Student: How does a binder grip a mostly helical surface where greasy side chains lie among charged ones? That is the problem on this UPF0033 domain-containing protein from Archaeoglobus.

Target: MELKLIERGDFHELDCRNMVCPYPVIITKLAMQKVDRLEVLTNNPPSVRDIEKIAEKEGWRVEKRRDGEVWRIRIWR

Starting nanobody: QVQLVESGGGLVQAGGSLRLSCAASGSTSNTILMGWYRQAPGKQRELVATIFNNGMTDYADSVKGRFTISRDNAKNTVYLQMNSLKPEDTAVYYCRHDIYERGDDDDYWGQGTQVTVSS

Predicted structure:
């Protein structure tokens, strides 16, 4: 099984739904090494804060949007 | 605290193969991600291959199909099998362990092993 990044317009989509800590944040950190514009999907609320923290630490801009039980976290540089 | 020791580098002809090993010692129970990076002279360090403790892998496009990352949990060792080597694979290869703890992460790097591919 390999990491999957899907191009969606200007952003690459990374689906971390149904993953629990620490996988969403660790996988996001890896994806940040591959692309400059990333949208992460998670339905794990603690992961939202962890992803925001790692993105800010690396100097990336962060916006988030909630769509039902799914958070869509856009990070870019 | 984790110490990483790389081995298996060397000089090889184009088209040849090498197998790199990274042995970890110390407190490895919190390791989530293990991987290989490389740095050629005058270039930035780049990701080569990654393996997670759940078995998921990731490869740089330039090495897909030629390189394989694997691990032996009993030996706390991660491997990089490098086949069909090209001169552009020449670099110092570094092992990395990423340890996740209490919402923060720490990463550990080895000293590096030189791989030189001659034409």
């Amino acid at each position: 099984m390999e990491l999957k990044l899907i191009e969606r317009g200007d952003f690459h989509e990374l689906d971390c739904r149904n993953m629990v800590c620490p996988y969403p944040v660790i996988i996001t950190k890896l994806a940040m090494q591959k692309v400059d514009r990333l949208e992460v999907l998670t339905n794990n609320p603690p992961s939202v804060r962890d992803i925001e923290k790692i993105a800010e630490k690396e100097g990336w801009r962060v916006e988030k949007r909630r769509d039902g039980e799914v958070w869509r976290i856009r990070i870019w540089r | 605290q984790v110490q990483l020791v790389e081995s298996g580098g060397g000089l090889v002809q184009a088209g040849g193969s090498l197998r790199l090993s990274c042995a970890a010692s110390g407190s490895t129970s919190n390791t989530i991600l293990m991987g290989w990076y490389r740095q050629a002279p005058g270039k930035q360090r780049e990701l080569v291959a990654t393996i997670f403790n759940n078995g998921m892998t990731d490869y740089a496009d330039s090495v897909k199909g030629r390189f394989t990352i694997s691990r032996d949990n009993a030996k706390n060792t991660v491997y990089l099998q490098m086949n069909s080597l090209k001169p552009e694979d020449t670099a110092v290869y570094y092992c990395r362990h990423d340890i996740y703890e209490r919402g923060d992460d720490d990463d550990y790097w080895g000293q590096g092993t030189q791989v030189t591919v001659s034409s």

Tutor: Burying greasy groups pays, but charges that lose water need partners. Every structure and outcome here is a model's prediction, with no binding measured. The starting nanobody, numbered sequentially along its chain, has no reliable placement on the target. Each candidate is compared with the working design, the best so far.

Student: Does Ile32→Leu in CDR1 reduce predicted binding?

Tutor: Yes, it reduces it. Neither isomer gives a trustworthy complex, so contacts cannot say why.

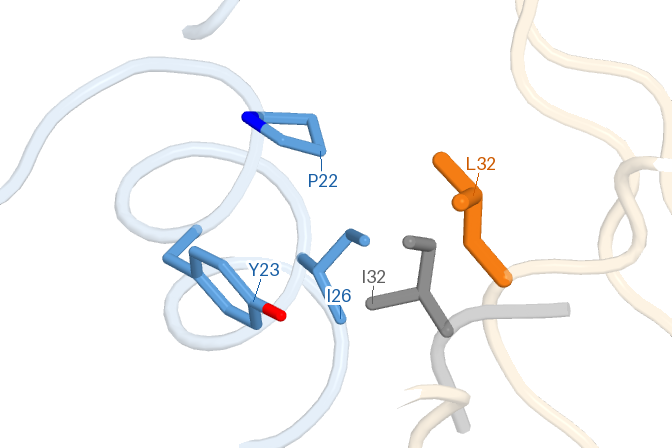
Ile32→Leu near target Pro22, Tyr23 and Ile26, with the old side chain gray, the new orange and target residues blue. Throughout, dashed lines are the polar contacts of just the one model drawn; a bond that most other predictions lack is treated as absent in the text.

Student: Good or bad for binding: Met56→Lys in CDR2 with Arg102→Asp in CDR3?

Tutor: Bad, in the prediction. One mutation adds a charge and the other reverses one, but the placement stays too uncertain to interpret.

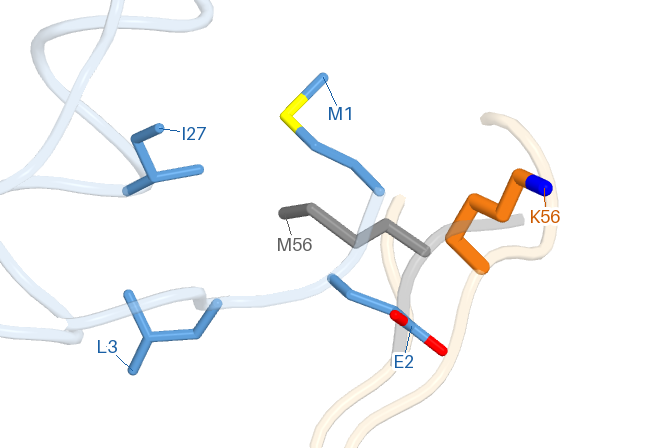
Met56→Lys near target Met1, Glu2, Leu3 and Ile27.

Student: Would you expect Asn53→Asp in CDR2 with Ile99→Glu in CDR3 to loosen the hold?

Tutor: No, the pair is predicted to tighten it, and becomes the working design. A credible complex appears, with Asp53 hydrogen bonding to target Tyr23, whose hydroxyl suits a carboxylate. Glu99 makes no lasting contact, though either mutation could be responsible.

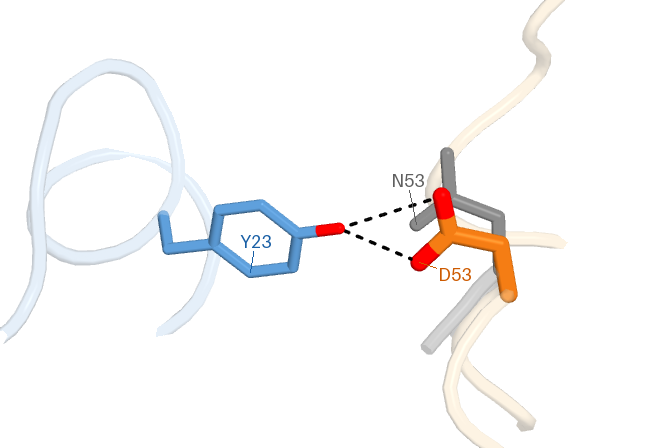
Asn53→Asp beside target Tyr23.

Student: Should we keep Met56→Gln with Glu101→Val in CDR3, or should it bind worse?

Tutor: Worse, by the model. Met56 lies against target Met1, Glu2 and Ile27; glutamine retains only Met1, adding a hydrogen bond to its backbone. Binder Thr57 loses its backbone bonds to target Met1 and Leu3, which may contribute. Position 101 has no steady partner either way.

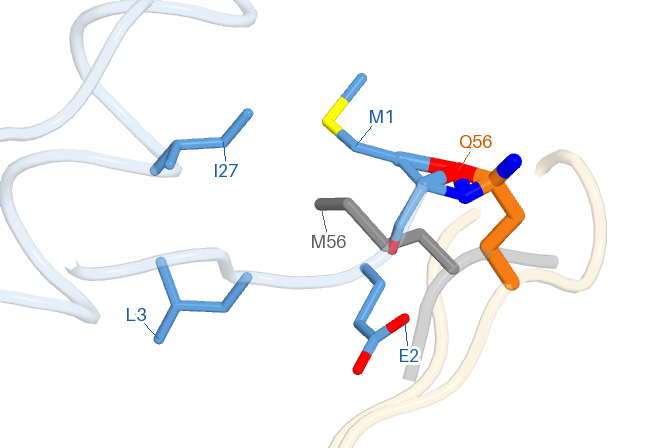
Met56→Gln near target Met1, Glu2, Leu3 and Ile27.

Student: Could Thr57→His in CDR2 give a tighter hold?

Tutor: No, the predicted hold stays similar, so threonine remains. Both bond backbone to backbone with target Met1 and Leu3, which needs no particular side chain. Histidine's extra hydrogen bond to that methionine's backbone brings no evident gain.

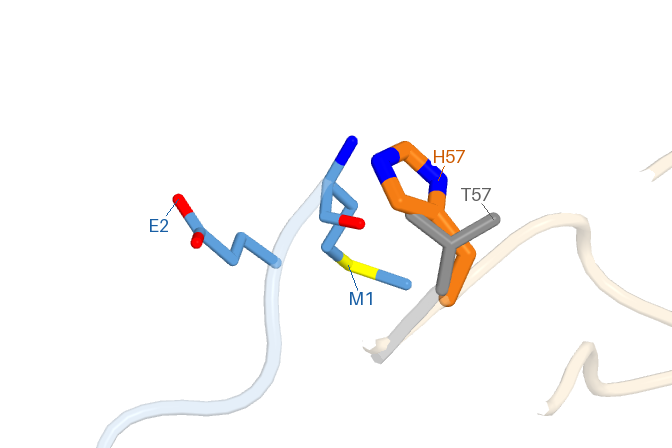
Thr57→His near target Met1 and Glu2.

Student: Is Tyr100→Trp in CDR3 predicted to strengthen or weaken binding?

Tutor: Neither, and tyrosine stays. Both rings cover target Pro22, Val25 and Ile26. Tryptophan also reaches target Asp50, but the smaller ring apparently suffices.

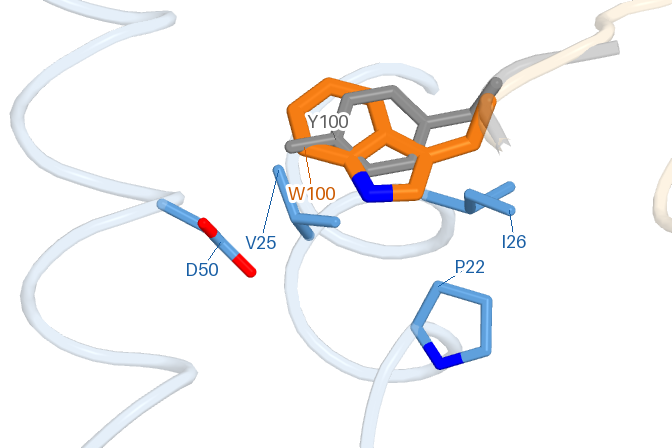
Tyr100→Trp with target Pro22, Val25, Ile26 and Asp50.

Student: Does Leu33→Tyr in CDR1 with Glu101→Asn reduce binding?

Tutor: Yes, predicted binding falls sharply. Leu33 rests on target Ile26 and Glu101 has no steady contact; the variant cannot be placed reliably. Tyrosine may crowd that spot, but the mutations aren't separated.

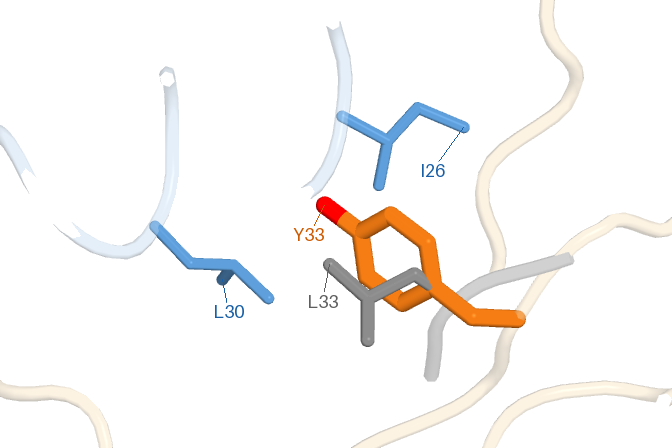
Leu33→Tyr near target Ile26 and Leu30.

Student: Good or bad: Phe52→Thr in CDR2 with Asp106→Tyr in CDR3?

Tutor: Bad for modelled binding. Phe52 spans target Tyr23, Ile26, Ile27 and Leu30, while little threonine only grazes Ile27. Neither residue at 106 engages the target here, so lost hydrophobic cover is the likelier cause.

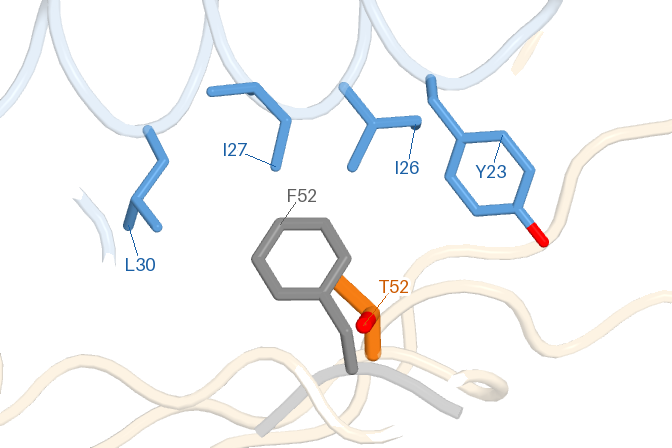
Phe52→Thr with target Tyr23, Ile26, Ile27 and Leu30.

Student: Would you expect Asn54→Ser in CDR2 to loosen the hold?

Tutor: Yes, the predicted hold loosens greatly. Asn54 just brushes target Met1 and Tyr23, yet with the shorter serine no dependable complex forms. Such light contacts hardly explain so large a drop.

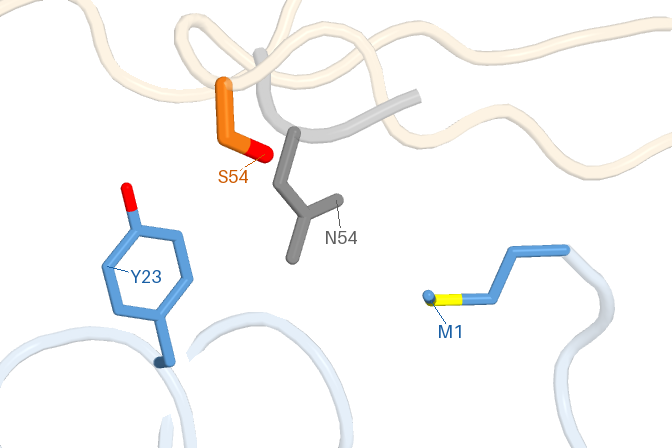
Asn54→Ser near target Met1 and Tyr23.

Student: Should Asn54→Phe bind worse than the working design?

Tutor: No, it is predicted to bind far better, and we carry it forward. The ring settles against target Met1 and Tyr23, which asparagine only skims. Binder Asp53 gains packing on target Tyr23, and binder Met56 on target Leu3, although binder Arg102 nears the like-charged target Arg49. With serine's result, this suggests the site rewards a large nonpolar surface.

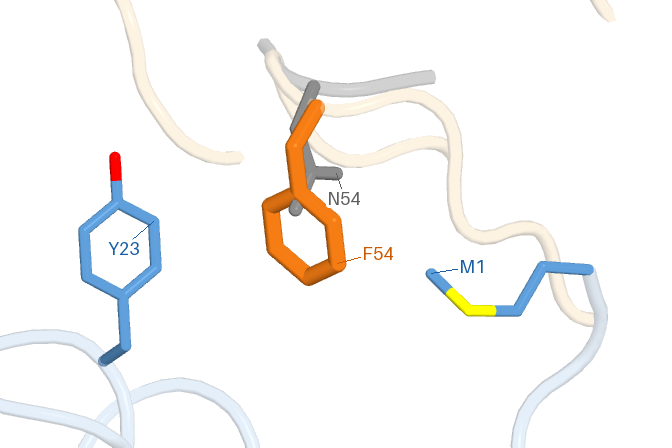
Asn54→Phe beside target Met1 and Tyr23.

Student: Could Met56→Gly with Arg102→Asp give a tighter hold?

Tutor: No, a much looser one is predicted. Methionine covers target Met1, Glu2, Leu3 and Ile27; glycine scarcely reaches Met1, and binder Thr57 loses its backbone bond to target Leu3. Those losses may outweigh both removing the repulsion with target Arg49 and a new hydrogen bond from binder Tyr100 to target Asp50.

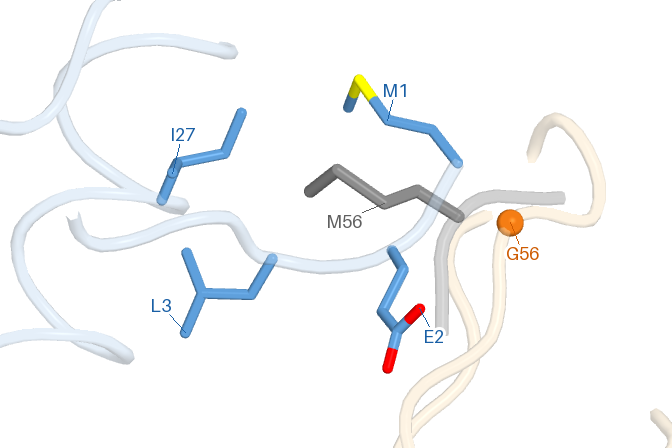
Met56→Gly near target Met1, Glu2, Leu3 and Ile27.

Student: Is Thr57→Lys with Tyr59→Val, both in CDR2, predicted to strengthen or weaken binding?

Tutor: To weaken it. Lysine preserves the backbone bonds, but valine gives up tyrosine's light touch on target Glu2 and Lys34, and binder Thr50 leaves target Leu30. These small changes don't single out a cause.

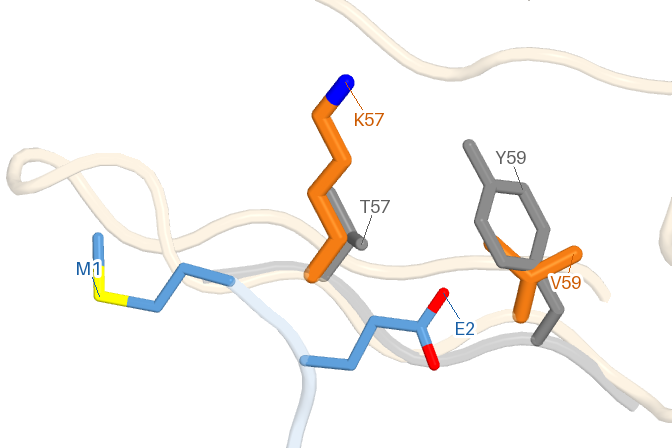
Thr57→Lys and Tyr59→Val near target Met1 and Glu2.

Student: Does Met56→Lys with Asp105→Ala in CDR3 reduce binding?

Tutor: No, it increases predicted binding, giving a new working design. Position 105 trades a salt bridge with target Lys29 for packing on target Val25 and a backbone hydrogen bond to that lysine. Lys56 keeps only target Met1. Binder Leu33, Asp98 and Tyr100 gain packing, while binder Thr50, Phe52 and Thr57 each lose a contact. Alanine may let CDR3 seat better, but the credit belongs to the pair.

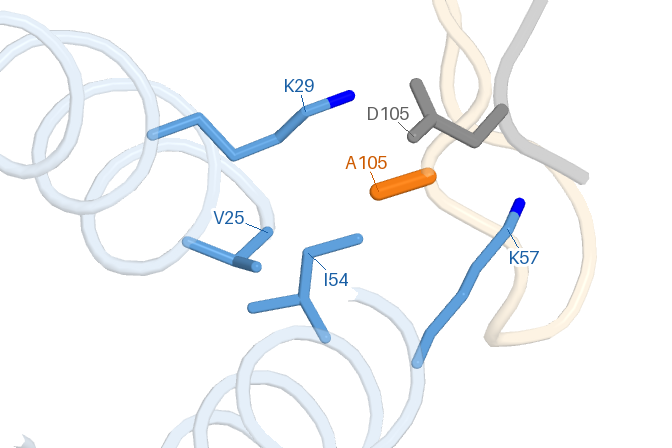
Asp105→Ala with target Val25, Lys29, Ile54 and Lys57.

Student: Good or bad: Phe52→Asn with Lys56→Arg?

Tutor: Very bad, the model says. Phe52 sits on target Tyr23 and Ile27, and Lys56 on target Met1; afterwards no placement is convincing. As with threonine, a small polar replacement for the ring is suspect, though again it doesn't come alone.

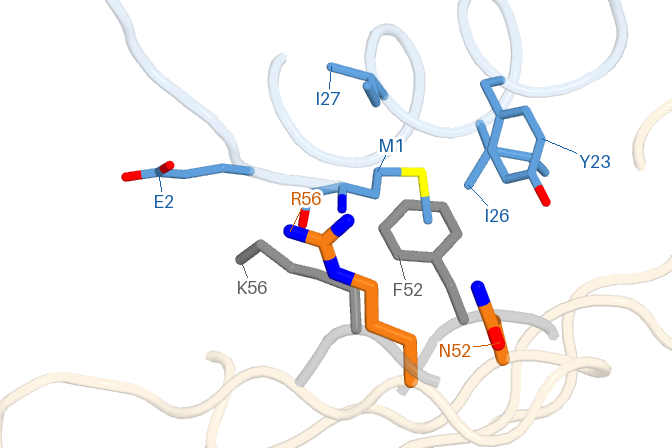
Phe52→Asn and Lys56→Arg near target Met1, Tyr23 and Ile27.

Student: Would you expect Gly103→Pro with Asp107→Asn, both in CDR3, to loosen the hold?

Tutor: Yes, the predicted hold is far looser, with no reliable complex. Gly103's backbone bonds to target Lys53, and Asp107 forms a salt bridge with target Lys29, despite sitting near target Glu58. Proline restricts the backbone and asparagine removes the charge; either could matter.

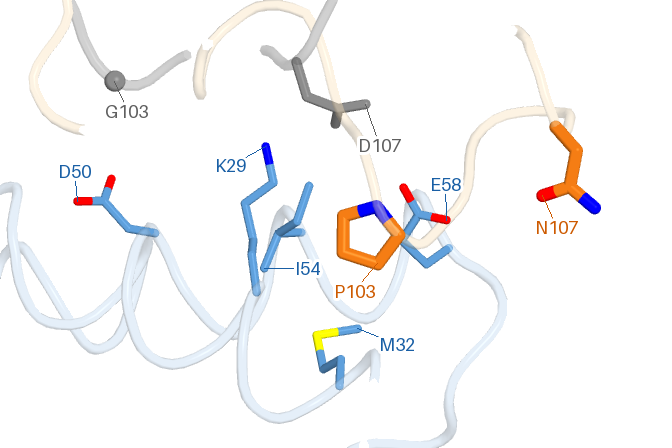
Gly103→Pro and Asp107→Asn, laid onto the earlier pose, near target Lys29, Asp50, Ile54 and Glu58.

Student: Should Leu33→Met with Gly103→Met bind worse than the working design?

Tutor: Yes, far worse in the prediction, and its position becomes uncertain. Leu33 now fits against target Ile26 and Leu30, and Gly103 supplies that backbone bond. The loop may need glycine's flexibility or small size, but neither mutation is isolated.

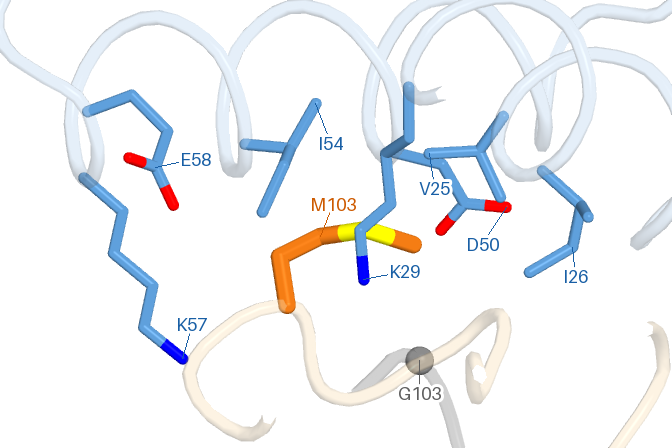
Gly103→Met, laid onto the earlier pose, near target Val25, Lys29, Asp50 and Ile54.

Student: Could Ala105→Ser give a tighter hold?

Tutor: No, a looser one is expected. Serine hydrogen bonds to target Lys29, but alanine's backbone already does, and the packing on target Val25 disappears. A methyl group seems to suit this spot better than a hydroxyl.

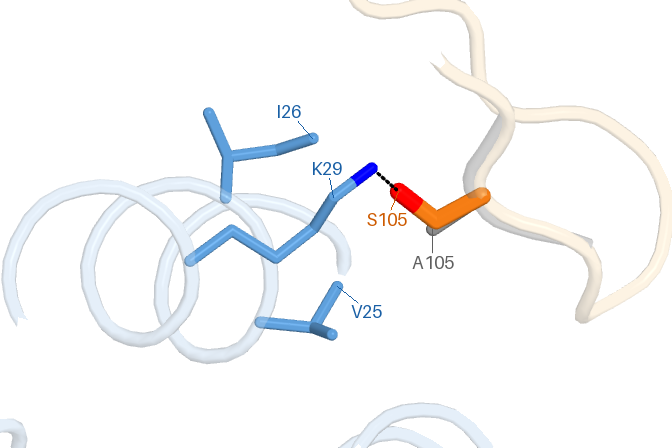
Ala105→Ser with target Val25, Ile26 and Lys29.

Student: Is Asp106→Thr predicted to strengthen or weaken binding?

Tutor: Neither, so aspartate stays. Its salt bridge with target Lys57 gives way to faint contact with target Lys29, and binder Ala105 loses its backbone bond. Perhaps competition from water leaves these interactions worth little.

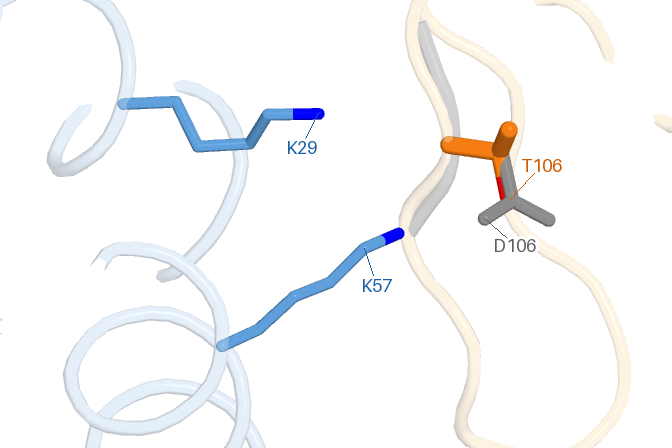
Asp106→Thr near target Lys29 and Lys57.

Student: Does Ile32→Asp reduce binding?

Tutor: Yes, predicted binding drops steeply. Isoleucine nestles against target Pro22, Tyr23 and Ile26, whereas aspartate yields no credible complex. Burying a charge there is probably costly.

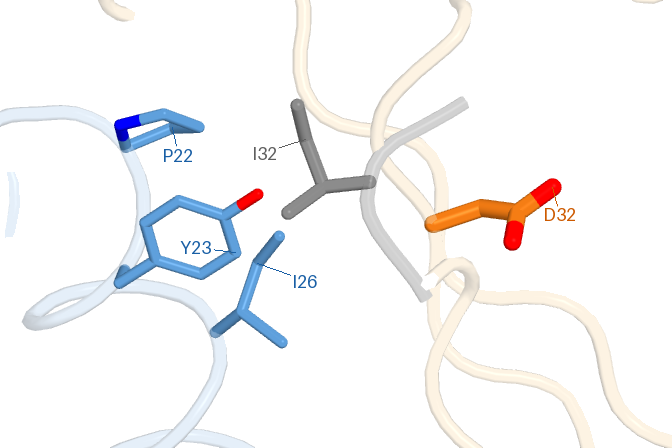
Ile32→Asp near target Pro22, Tyr23 and Ile26.

Student: Which design comes out best?

Tutor: The one carrying Asn53→Asp, Asn54→Phe, Met56→Lys, Ile99→Glu and Asp105→Ala. It is predicted to bind far better than the start, with a confidently modelled interface.

Final nanobody: QVQLVESGGGLVQAGGSLRLSCAASGSTSNTILMGWYRQAPGKQRELVATIFDFGKTDYADSVKGRFTISRDNAKNTVYLQMNSLKPEDTAVYYCRHDEYERGDADDYWGQGTQVTVSS

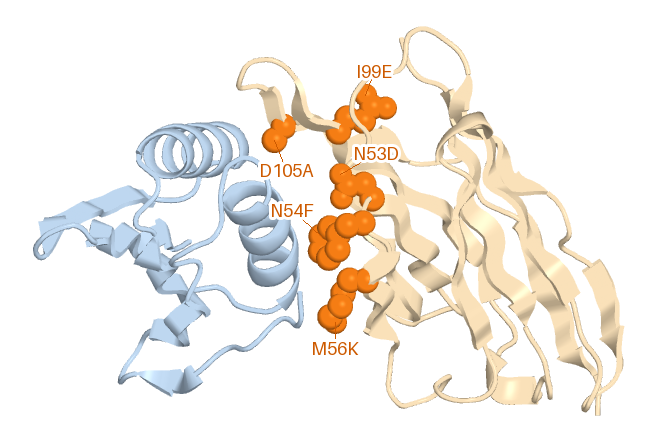
The final complex, target pale blue and binder pale orange, with side chains that differ from the start as orange spheres.

Student: So what does this target want from a binder?

Tutor: The predictions favor hydrophobic cover over target Pro22, Tyr23, Val25, Ile26, Ile27 and Leu30. The binder supplies it with branched aliphatic side chains at 32 and 33, aromatic rings at 52, 54 and 100, and a small nonpolar one at 105. Phe54 is the clearest single gain.

Around that patch, the favored design has Asp53 bonding to target Tyr23, framework Tyr37 to target Gln33, and Gly103's backbone to target Lys53. Binder Asp98 and Asp107 pair with target Lys29, and binder Asp104 with target Lys53, though their individual worth is unresolved and the salt bridge at 106 looks dispensable.

The predictions argue against a charge at 32 and serine at 54 or 105. Less certainly, since these mutations come in pairs, avoid shrinking 52, stripping the side chain from 56, or replacing Leu33 or Gly103.